# A mixed greasy and basic surface: redesigning a minibinder against a DUF6428 family protein

The target is a DUF6428 family protein from Rhodobacterales, and the site considered here poses a mixed chemical problem. Its middle is built from small, largely nonpolar residues (alanine, proline, glycine), which offer shallow surfaces rather than deep pockets. Around them stand arginines and a lysine, whose positive charges call for polar or acidic partners. A binder must therefore cover the greasy patches closely while answering the charge at their edges. Every structure and every effect on binding described below is computed, taken from a structure prediction model's scoring of the interface, and none is measured.

Target sequence: MTDRPATLDAFLTTLRSADPNLPTRFRTPGGDLGAGFHITELKHADIESIDCGGRRSRFREAVVQVLDGRGPRAMPAGKMAAILARSLTEIPGLGDAPFAVECAPANRGLTRYRADVPRIEDGHLVIALSPEHAVCKPMADRAGCAPKTPCCA

The starting binder is a 67-residue minibinder that meets the target mainly through a four-stranded sheet.

Starting design: GKIVRLYEAFLAFVEEFIKDNPDYVLESEIKEDDFYLALLRNEDSNKYVMIVRFDDKVVEIFPFDRQ

Computed backbone of the complex, before any changes:
């Protein structure tokens, strides 16, 4: 059993298992996003990177951008699922990519999170968001990380 | 007005879908100002269809299985 969906396809599958009328809630370490939040953008990024050991890689990412909101009603799970399903149809490959949620709790600076599997708590479908941490790719890939590599110092 | 017509047209689409696919029954629905959803369940299988309408756009159909 995975604690965290790896892709938007997997996340959508978990949303579709819930009652579509359940109100949703994003929970960050700093508190929940307000009711009336909006999914403002889904992005599919094609990234070329070079790490501190000089290794190049290319990968794709998906980002779900959420605007913290004011309003009387949280988005129902079925509406969130429909937004995602439509977006996955319109942008090929979006559903297969690793994804993050980005939002600005209290409307301050966008922060990037990993989403947990949604869970029902007190009549809401809660999506816990955890911060992502930087990793030293040469350290994680022992082939590229020696004691003298800058990111490993 | 226009909102009432859009919702009535959405319901007519759903009724036509069920008429054409009698294995499906309406399980849930959502009605918001800008968004309509009907969740249909196939009585004979683990199959679902989500019929949706955003704003004044065309009706969309998303089949899926539940886990």
């Amino acid at each position: 059993m995975t604690d965290r969906p790896a892709t938007l396809d997997a996340f959508l599958t978990t949303l579709r298992s819930a009652d579509p009328n359940l109100p949703t809630r994003f929970r960050t370490p700093g508190g929940d996003l307000g009711a009336g939040f909006h999914i403002t953008e889904l992005k599919h990024a094609d990234i070329e990177s070079i790490d501190c050991g000089g290794r190049r890689s290319r990968f794709r990412e998906a980002v779900v951008q959420v605007l913290d909101g004011r309003g009387p009603r949280a988005m129902p799970a079925g509406k969130m699922a429909a937004i995602l399903a439509r977006s996955l149809t319109e942008i090929p490959g979006l559903g297969d990519a690793p994804f993050a949620v980005e939002c600005a709790p209290a409307n301050r600076g966008l922060t990037r999170y990993r989403a947990d599997v949604p869970r029902i708590e007190d009549g809401h479908l809660v999506i816990a968001l955890s911060p992502e941490h930087a990793v030293c790719k040469p350290m994680a890939d022992r082939a590229g990380c020696a004691p003298k590599t800058p990111c490993c110092a | 007005g226009k909102i009432v017509r859009l919702y009535e047209a959405f319901l007519a689409f759903v009724e036509e879908f069920i008429k054409d696919n009698p294995d499906y029954v309406l399980e849930s629905e959502i009605k918001e100002d800008d968004f309509y959803l009907a969740l249909l369940r196939n009585e004979d299988s683990n199959k679902y269809v989500m019929i949706v309408r955003f704003d004044d756009k065309v009706v969309e159909i998303f089949p899926f299985d539940r886990q």

In its modelled complex, binder I30 on strand 1 covers the target's P20, P76 and G78. Binder F35, M50 and F54 gather around the target's A82, and F62 lies against A85 and R86. Binder E32 forms a salt bridge with the target's K79, the backbone of E29 hydrogen-bonds to N21, and the side chain of R66 hydrogen-bonds to the backbone of R16 and A18. This is the first working design.

## 1. L37F, F54L and F64M

The L37F, F54L and F64M mutations together are predicted to compromise affinity for the target, so the working design stays unchanged. On strand 2, F37 keeps the target's G78 and adds P20. On strands 3 and 4, L54 and M64 still reach their old partners, including A82 and R16. Elsewhere, however, binder E32 loses its salt bridge with K79. Replacing two aromatic rings with flexible or smaller side chains may cost more than the new ring returns, though the trio cannot be separated.

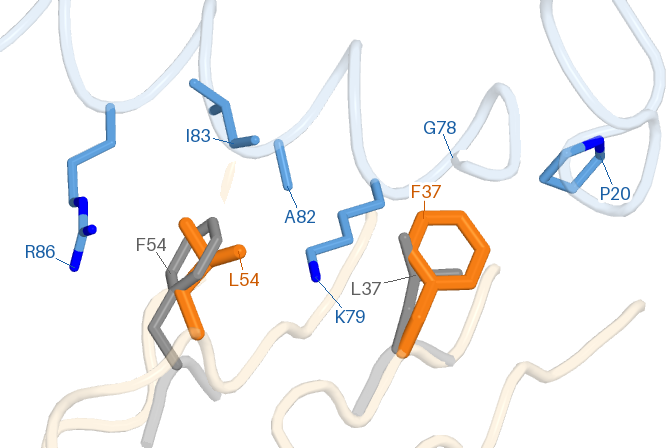
Close-up of L37F and F54L, with the old side chains gray, the new ones orange and the target's P20, G78, K79, A82, I83 and R86 blue. Only one of the repeated predictions is pictured each time, with dashes for its possible hydrogen bonds; the text follows the consensus of the predictions, so the two can differ.

## 2. V52L, F54Y and E60W

I'd call V52L, F54Y and E60W, taken together, a clear loser for binding the target on this prediction, and none is kept. In the working design, V52 just grazes the target's A82, F54 covers A82, I83 and R86, and E60 lies against R86. The triple mutant has no reliable modelled pose, so its contacts cannot explain the large drop. One possibility is that the bulkier residues at 52 and 60 fit poorly on this shallow surface.

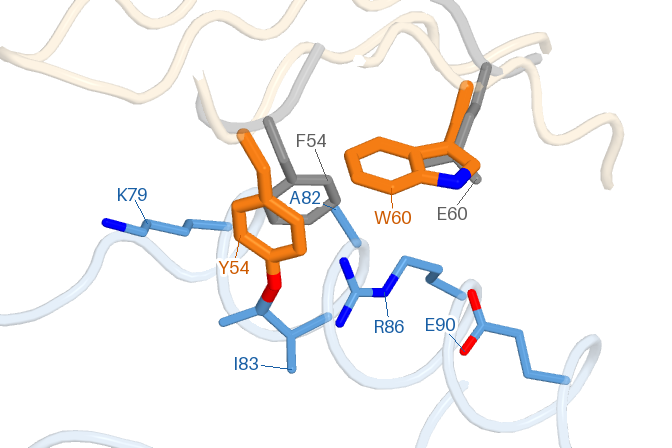
Close-up of F54Y and E60W beside the target's K79, A82, I83, R86 and E90.

## 3. M50D

M50D yields a binder that, compared to the working design, is predicted to grip the target more firmly, and it is carried forward. On strand 3, M50 rests on the target's A82. D50 gives up that contact and only brushes R16. The contacts alone do not account for the gain, but a negative charge may suit a site lined with arginine and lysine.

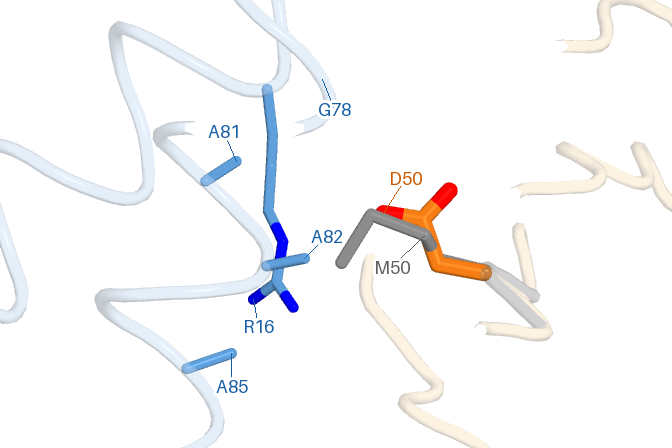
Close-up of M50D with the target's R16, G78, A81, A82 and A85.

## 4. S28Q, F35R and F62Y

On this prediction, S28Q, F35R and F62Y together would make binding much weaker, and the working design keeps its original residues. There, S28 touches the target's P20, F35 covers K79 and A82, and F62 covers A85 and R86. No trustworthy pose emerges for the mutant, leaving its contacts unknown. Placing a positive charge at 35, next to the target's K79, is a plausible source of trouble, but the other two changes may share the blame.

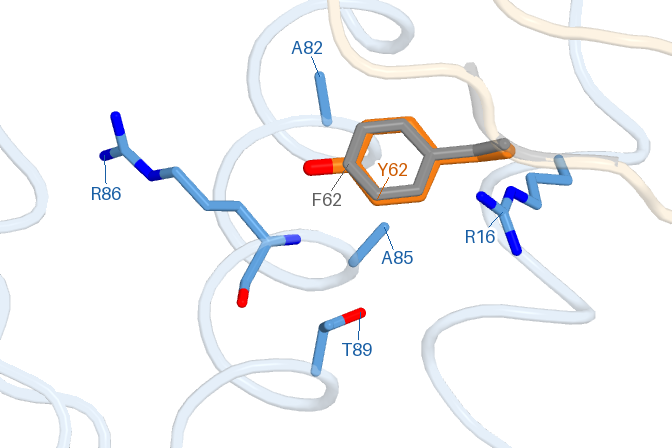
Close-up of F62Y, with the variant laid onto the earlier design's pose, near the target's R16, A82, A85, R86 and T89.

## 5. L37F, L39R and F64Y

Consider L37F, L39R and F64Y, a trio that is predicted to improve binding; all three enter the working design. F37 touches the target's P20 as well as G78. On the same strand, L39 only covers P20, whereas the side chain of R39 keeps that contact and hydrogen-bonds to the backbone of R16 and A18. Y64 stays against R16, as F64 did. The added hydrogen bonds are a reasonable explanation, but the trio does not show which change matters most.

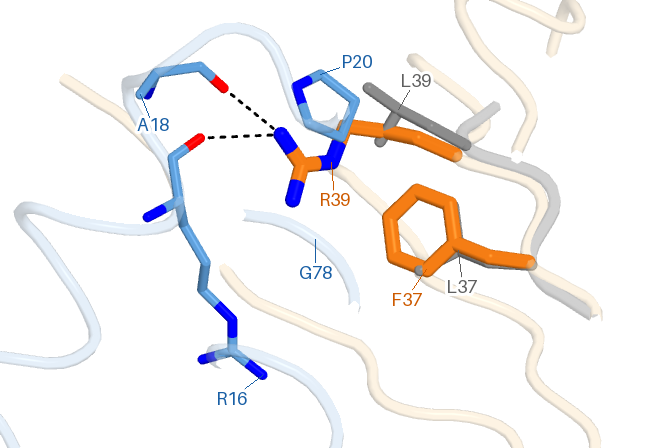
Close-up of L37F and L39R with the target's R16, A18, P20 and G78.

## 6. E32A, F37R and R66W

The E32A, F37R and R66W mutations are predicted to compromise affinity severely, and they are set aside. In the working design, E32 pairs with the target's K79 and touches P76, F37 covers P20 and G78, and the side chain of R66 hydrogen-bonds to the backbone of R16. The mutant's pose is too uncertain to read. Losing the acid that faces K79 while adding a positive charge at 37 would plausibly hurt, but the individual effects are unresolved.

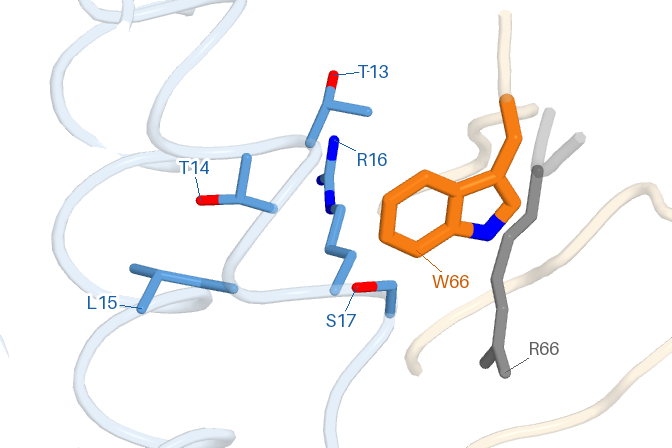
Close-up of R66W, with the variant laid onto the earlier design's pose, near the target's T13, T14, L15, R16 and S17.

## 7. F35D, E60V and F62Y

I'd call F35D, E60V and F62Y together a marked loser for binding the target, as modelled, and the working design stands. F35 normally covers the target's K79 and A82, while E60 and F62 both lie against R86, with F62 also on A85. Again the model settles on no dependable arrangement, so the loss cannot be traced through contacts. Aspartate could attract K79, but it lacks the ring that covers A82, which may be the poorer bargain.

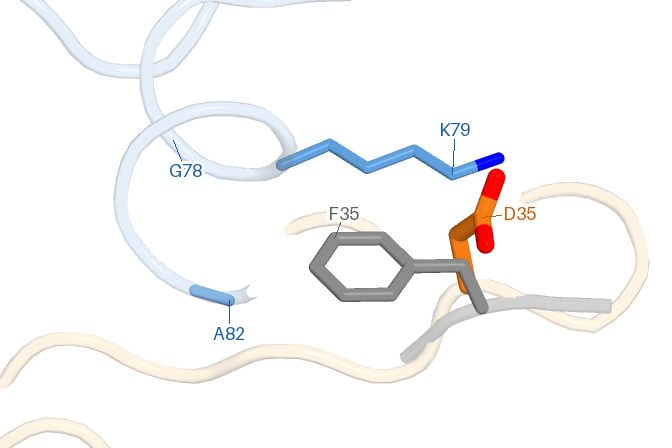
Close-up of F35D, with the variant laid onto the earlier design's pose, near the target's G78, K79 and A82.

## 8. E29P, I30Y and R66I

E29P, I30Y and R66I yield a binder that, compared to the working design, is predicted to grip the target far less firmly, so none is adopted. P29 loses the backbone hydrogen bond that E29 makes to the target's N21. Y30 keeps P76 but not P20 or G78, and I66 touches R16 without the hydrogen bond made by R66. Isoleucine cannot replace arginine's polar contact, and the larger tyrosine appears to fit less well, though these losses arrive together.

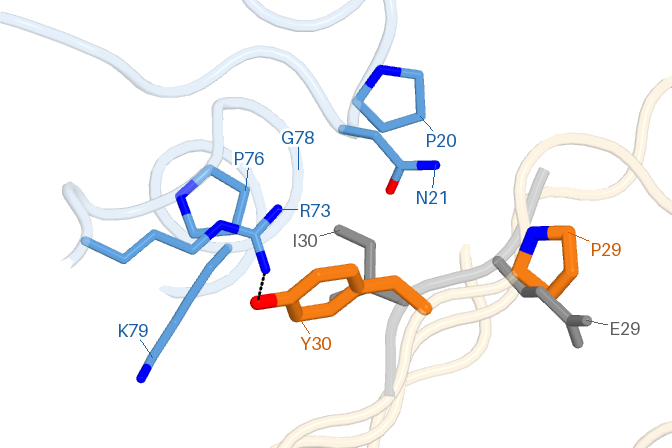
Close-up of E29P and I30Y with the target's P20, N21, R73, P76, G78 and K79.

## 9. I30V, F37G and R39Q

On this prediction, I30V, F37G and R39Q would make binding weaker, and the working design is retained. V30 still touches the target's P20 and P76 but no longer G78. G37 has no lasting contact, and Q39 only grazes R16 and P20, without R39's hydrogen bonds. All three side chains are shorter than those they replace, which probably leaves the surface less well covered; their separate costs remain unknown.

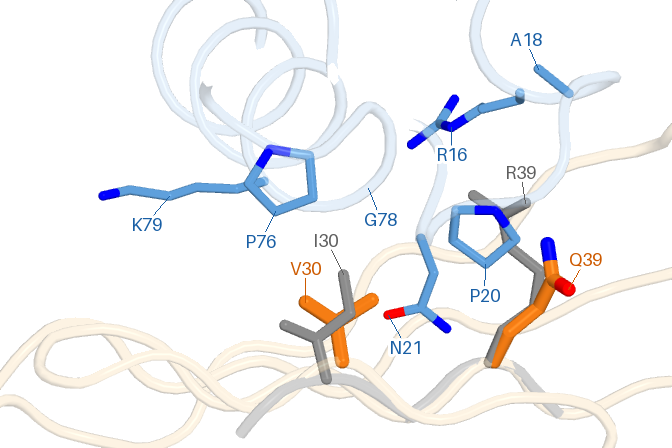
Close-up of I30V and R39Q with the target's R16, A18, P20, N21, P76, G78 and K79.

## 10. I30S

Consider I30S, a single mutation that is predicted to worsen binding greatly; I30 stays. On strand 1, I30 covers the target's P20, P76 and G78. S30 abandons all three and hydrogen-bonds to N21 instead. Because nothing else changes, the drop belongs to this position. The likely reason is that one polar contact does not repay the loss of a greasy side chain over a largely nonpolar patch.

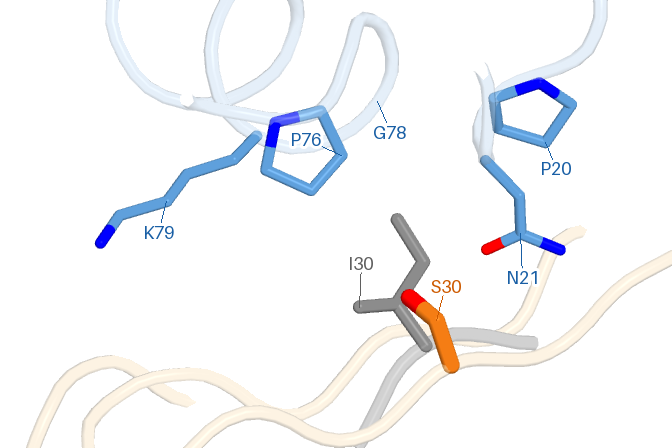
Close-up of I30S with the target's P20, N21, P76, G78 and K79.

## 11. E29I, I30A and F37S

The E29I, I30A and F37S mutations are together predicted to compromise affinity badly, and the working design goes on without them. I29 preserves the backbone hydrogen bond to the target's N21. A30, however, reaches only P20, and S37 holds no steady contact where F37 covers P20 and G78. The loss of nonpolar bulk at 30 and 37 is the likeliest cause, although the two cannot be weighed separately.

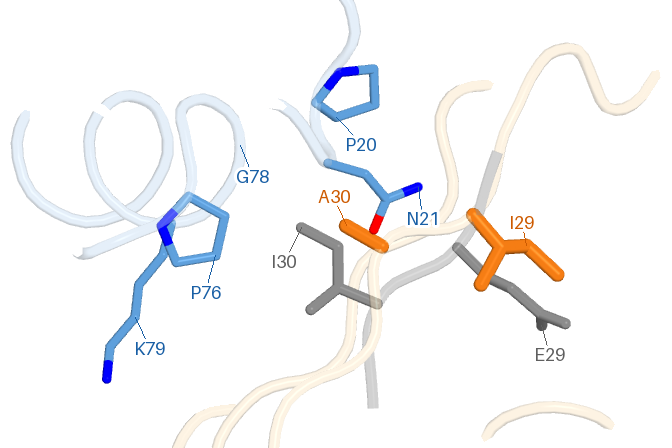
Close-up of E29I and I30A with the target's P20, N21, P76, G78 and K79.

## 12. R66K

I'd call R66K neutral for binding the target, as predicted, and the working design keeps R66. The side chains of both R66 and K66 hydrogen-bond to the backbone of the target's R16. Lysine gives up the contact with S17, apparently at little cost. Both residues are long and positively charged, which may be why one can stand in for the other.

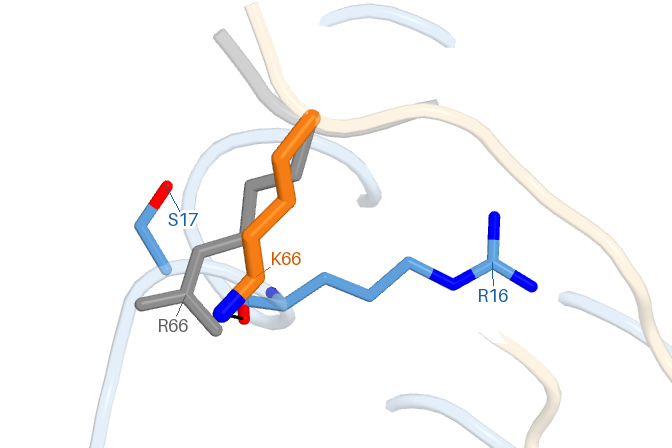
Close-up of R66K with the target's R16 and S17.

## 13. F54Y

F54Y yields a binder that, compared to the working design, is predicted to grip the target less firmly, so F54 remains. On strand 3, F54 covers the target's A82, I83 and R86; Y54 keeps only R86. Binder E60 now forms a salt bridge with R86 in place of its former packing, but this does not rescue the design. Tyrosine's added hydroxyl is probably unwelcome beside the nonpolar A82 and I83.

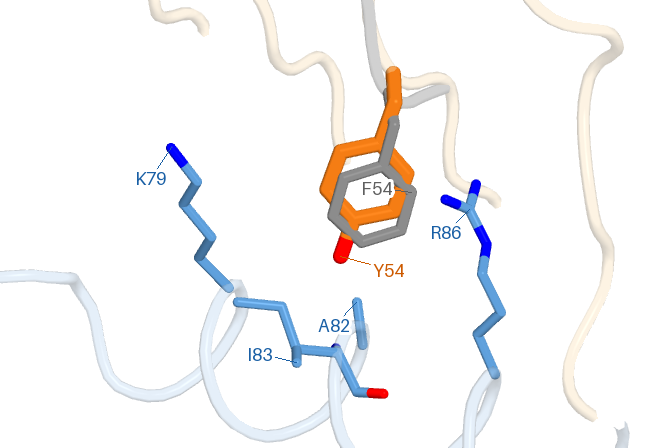
Close-up of F54Y with the target's K79, A82, I83 and R86.

## 14. I30K

On this prediction, I30K would make binding weaker, and the mutation is not kept. K30 leaves the target's P20, P76 and G78 and lies against N21. Binder E60 gains a salt bridge with R86, yet the design still falls. A charged side chain is a poor substitute for isoleucine on a nonpolar patch, and the target's nearby K79 may make a positive charge less welcome still.

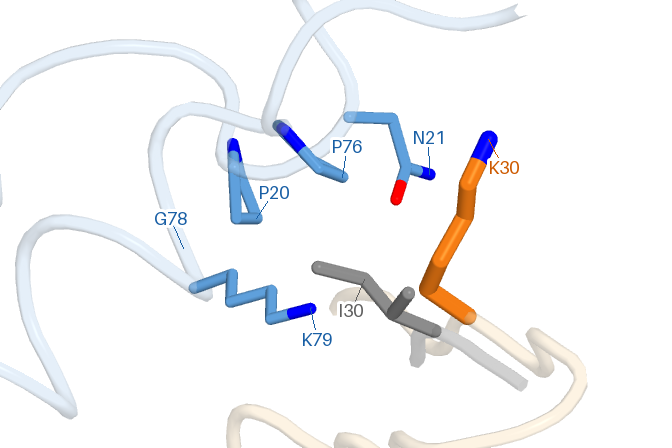
Close-up of I30K with the target's P20, N21, P76, G78 and K79.

## 15. I30A, E32K and F62N

Consider I30A, E32K and F62N, which together are predicted to worsen binding greatly; the working design does not change. A30 barely meets the target's N21 and loses I30's other partners. K32 still touches P76 but cannot pair with K79, and N62 has no stable contact where F62 covers A85 and R86. Binder D33 gains a salt bridge with R73, without making up the difference. Lost greasy cover and a reversed charge probably both contribute.

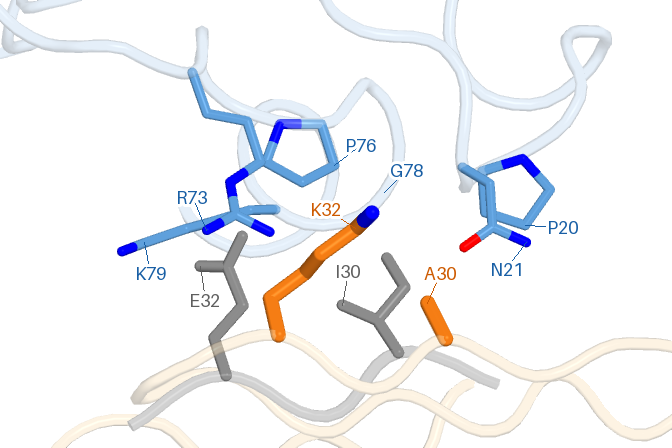
Close-up of I30A and E32K with the target's P20, N21, R73, P76, G78 and K79.

## 16. I30N

The I30N mutation is predicted to compromise affinity for the target, and I30 is retained. N30 touches the target's N21 but none of P20, P76 and G78, which I30 covers. Asparagine is polar and shorter than lysine, yet it shifts to the same neighbor. The probable cost is, once more, the missing nonpolar cover.

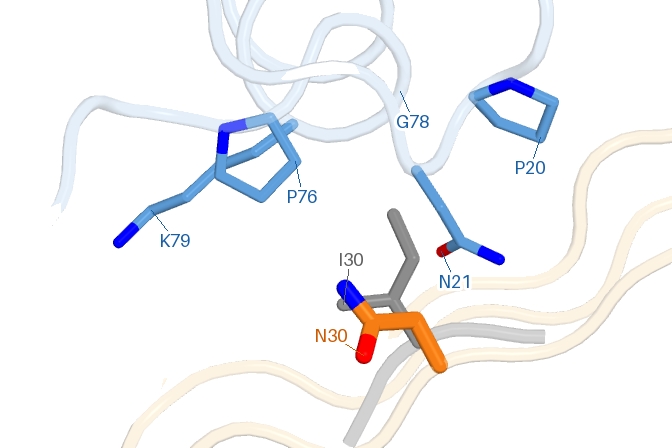
Close-up of I30N with the target's P20, N21, P76, G78 and K79.

## 17. E32D, F37H and Y64R

I'd call E32D, F37H and Y64R together a heavy loser for binding the target, as computed, and all three are dropped. D32 keeps the salt bridge with the target's K79 but loses P76. H37 retains P20 and G78. R64 has no steady contact, whereas Y64 lies against R16; repulsion between the two arginines is a likely factor. Binder F62 and E60 also lose their contacts with R86, so the damage spreads beyond the mutated positions.

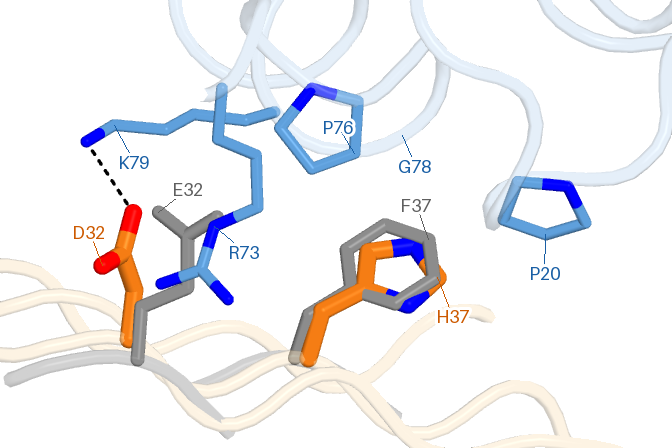
Close-up of E32D and F37H with the target's P20, R73, P76, G78 and K79.

## 18. E29T, E32V and F35Q

E29T, E32V and F35Q yield a binder that, compared to the working design, is predicted to grip the target much less firmly, and it is not taken up. T29 only grazes the target's N21, without the backbone hydrogen bond. V32 touches P76 but loses the salt bridge with K79. Q35 hydrogen-bonds to K79 and no longer covers A82. Removing a charge and an aromatic ring likely weakens both halves of this mixed surface, though the shares are unknown.

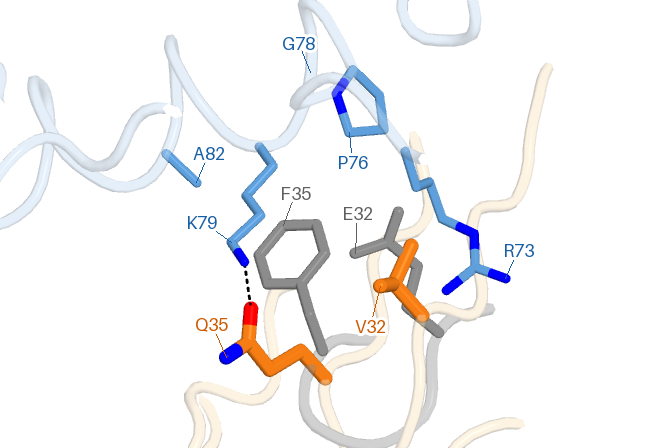
Close-up of E32V and F35Q with the target's R73, P76, G78, K79 and A82.

## 19. F35Y, E60Y and Y64F

On this prediction, F35Y, E60Y and Y64F would make binding weaker, so the working design holds. Y35 keeps the target's K79 and A82, and its side chain adds a hydrogen bond to the backbone of G78. Y60 still touches R86, and F64 still touches R16. The contacts therefore do not explain the decline. The loss of E60's negative charge beside R86 is one possible cause.

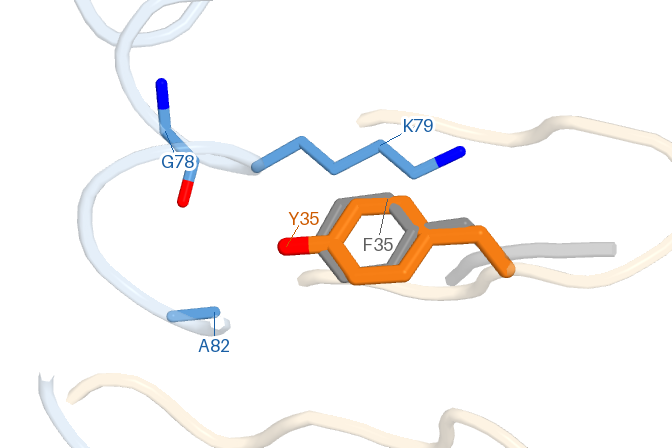
Close-up of F35Y with the target's G78, K79 and A82.

## The final design

The best design overall is the starting binder with L37F, L39R, M50D and F64Y, and it is predicted to bind better than the start.

Final design: GKIVRLYEAFLAFVEEFIKDNPDYVLESEIKEDDFYFARLRNEDSNKYVDIVRFDDKVVEIFPYDRQ

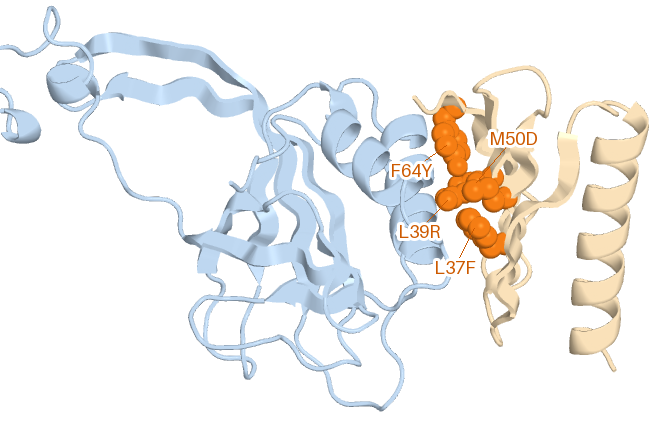
The whole final complex, with the target pale blue, the binder pale orange and the side chains that differ from the start shown as orange spheres.

## What this target wants from a binder

The predictions favor a nonpolar core with polar and charged residues placed around it. Position 30 is the clearest case: isoleucine covers the target's P20, P76 and G78, and serine, lysine and asparagine each weaken predicted binding on their own. Valine, alanine and tyrosine appear only in losing combinations, so their individual costs are less certain.

Aromatic rings are favored along the patch around the target's A82. Phenylalanine at 54 is supported directly, since tyrosine alone is worse. Phenylalanine at 35 and 62 is supported only by groups of mutations, all of them losing. At 37, phenylalanine belongs to one improving trio and one losing trio, while arginine, glycine, serine and histidine occur only in losing sets.

Charge matters at the edges. Aspartate at 50 is the one single mutation predicted to help. Glutamate at 32, facing K79, and at 60, beside R86, is best kept, though every replacement there was tested in company. Arginine at 39 arrived with an improving trio, and its hydrogen bonds to the backbone of R16 and A18 make it a sensible choice. At 66, arginine and lysine look interchangeable, while tryptophan and isoleucine occur only in heavily losing groups. Tyrosine at 64 rests on similarly shared evidence.

What to avoid, then, is polar or charged substitution at 30, a hydroxyl at 54 and, more tentatively, positive charge at 32, 35, 37 or 64. A new hydrogen bond or salt bridge is no guarantee of improvement: several designs gain one and are still predicted to bind less well, usually where nonpolar cover is lost.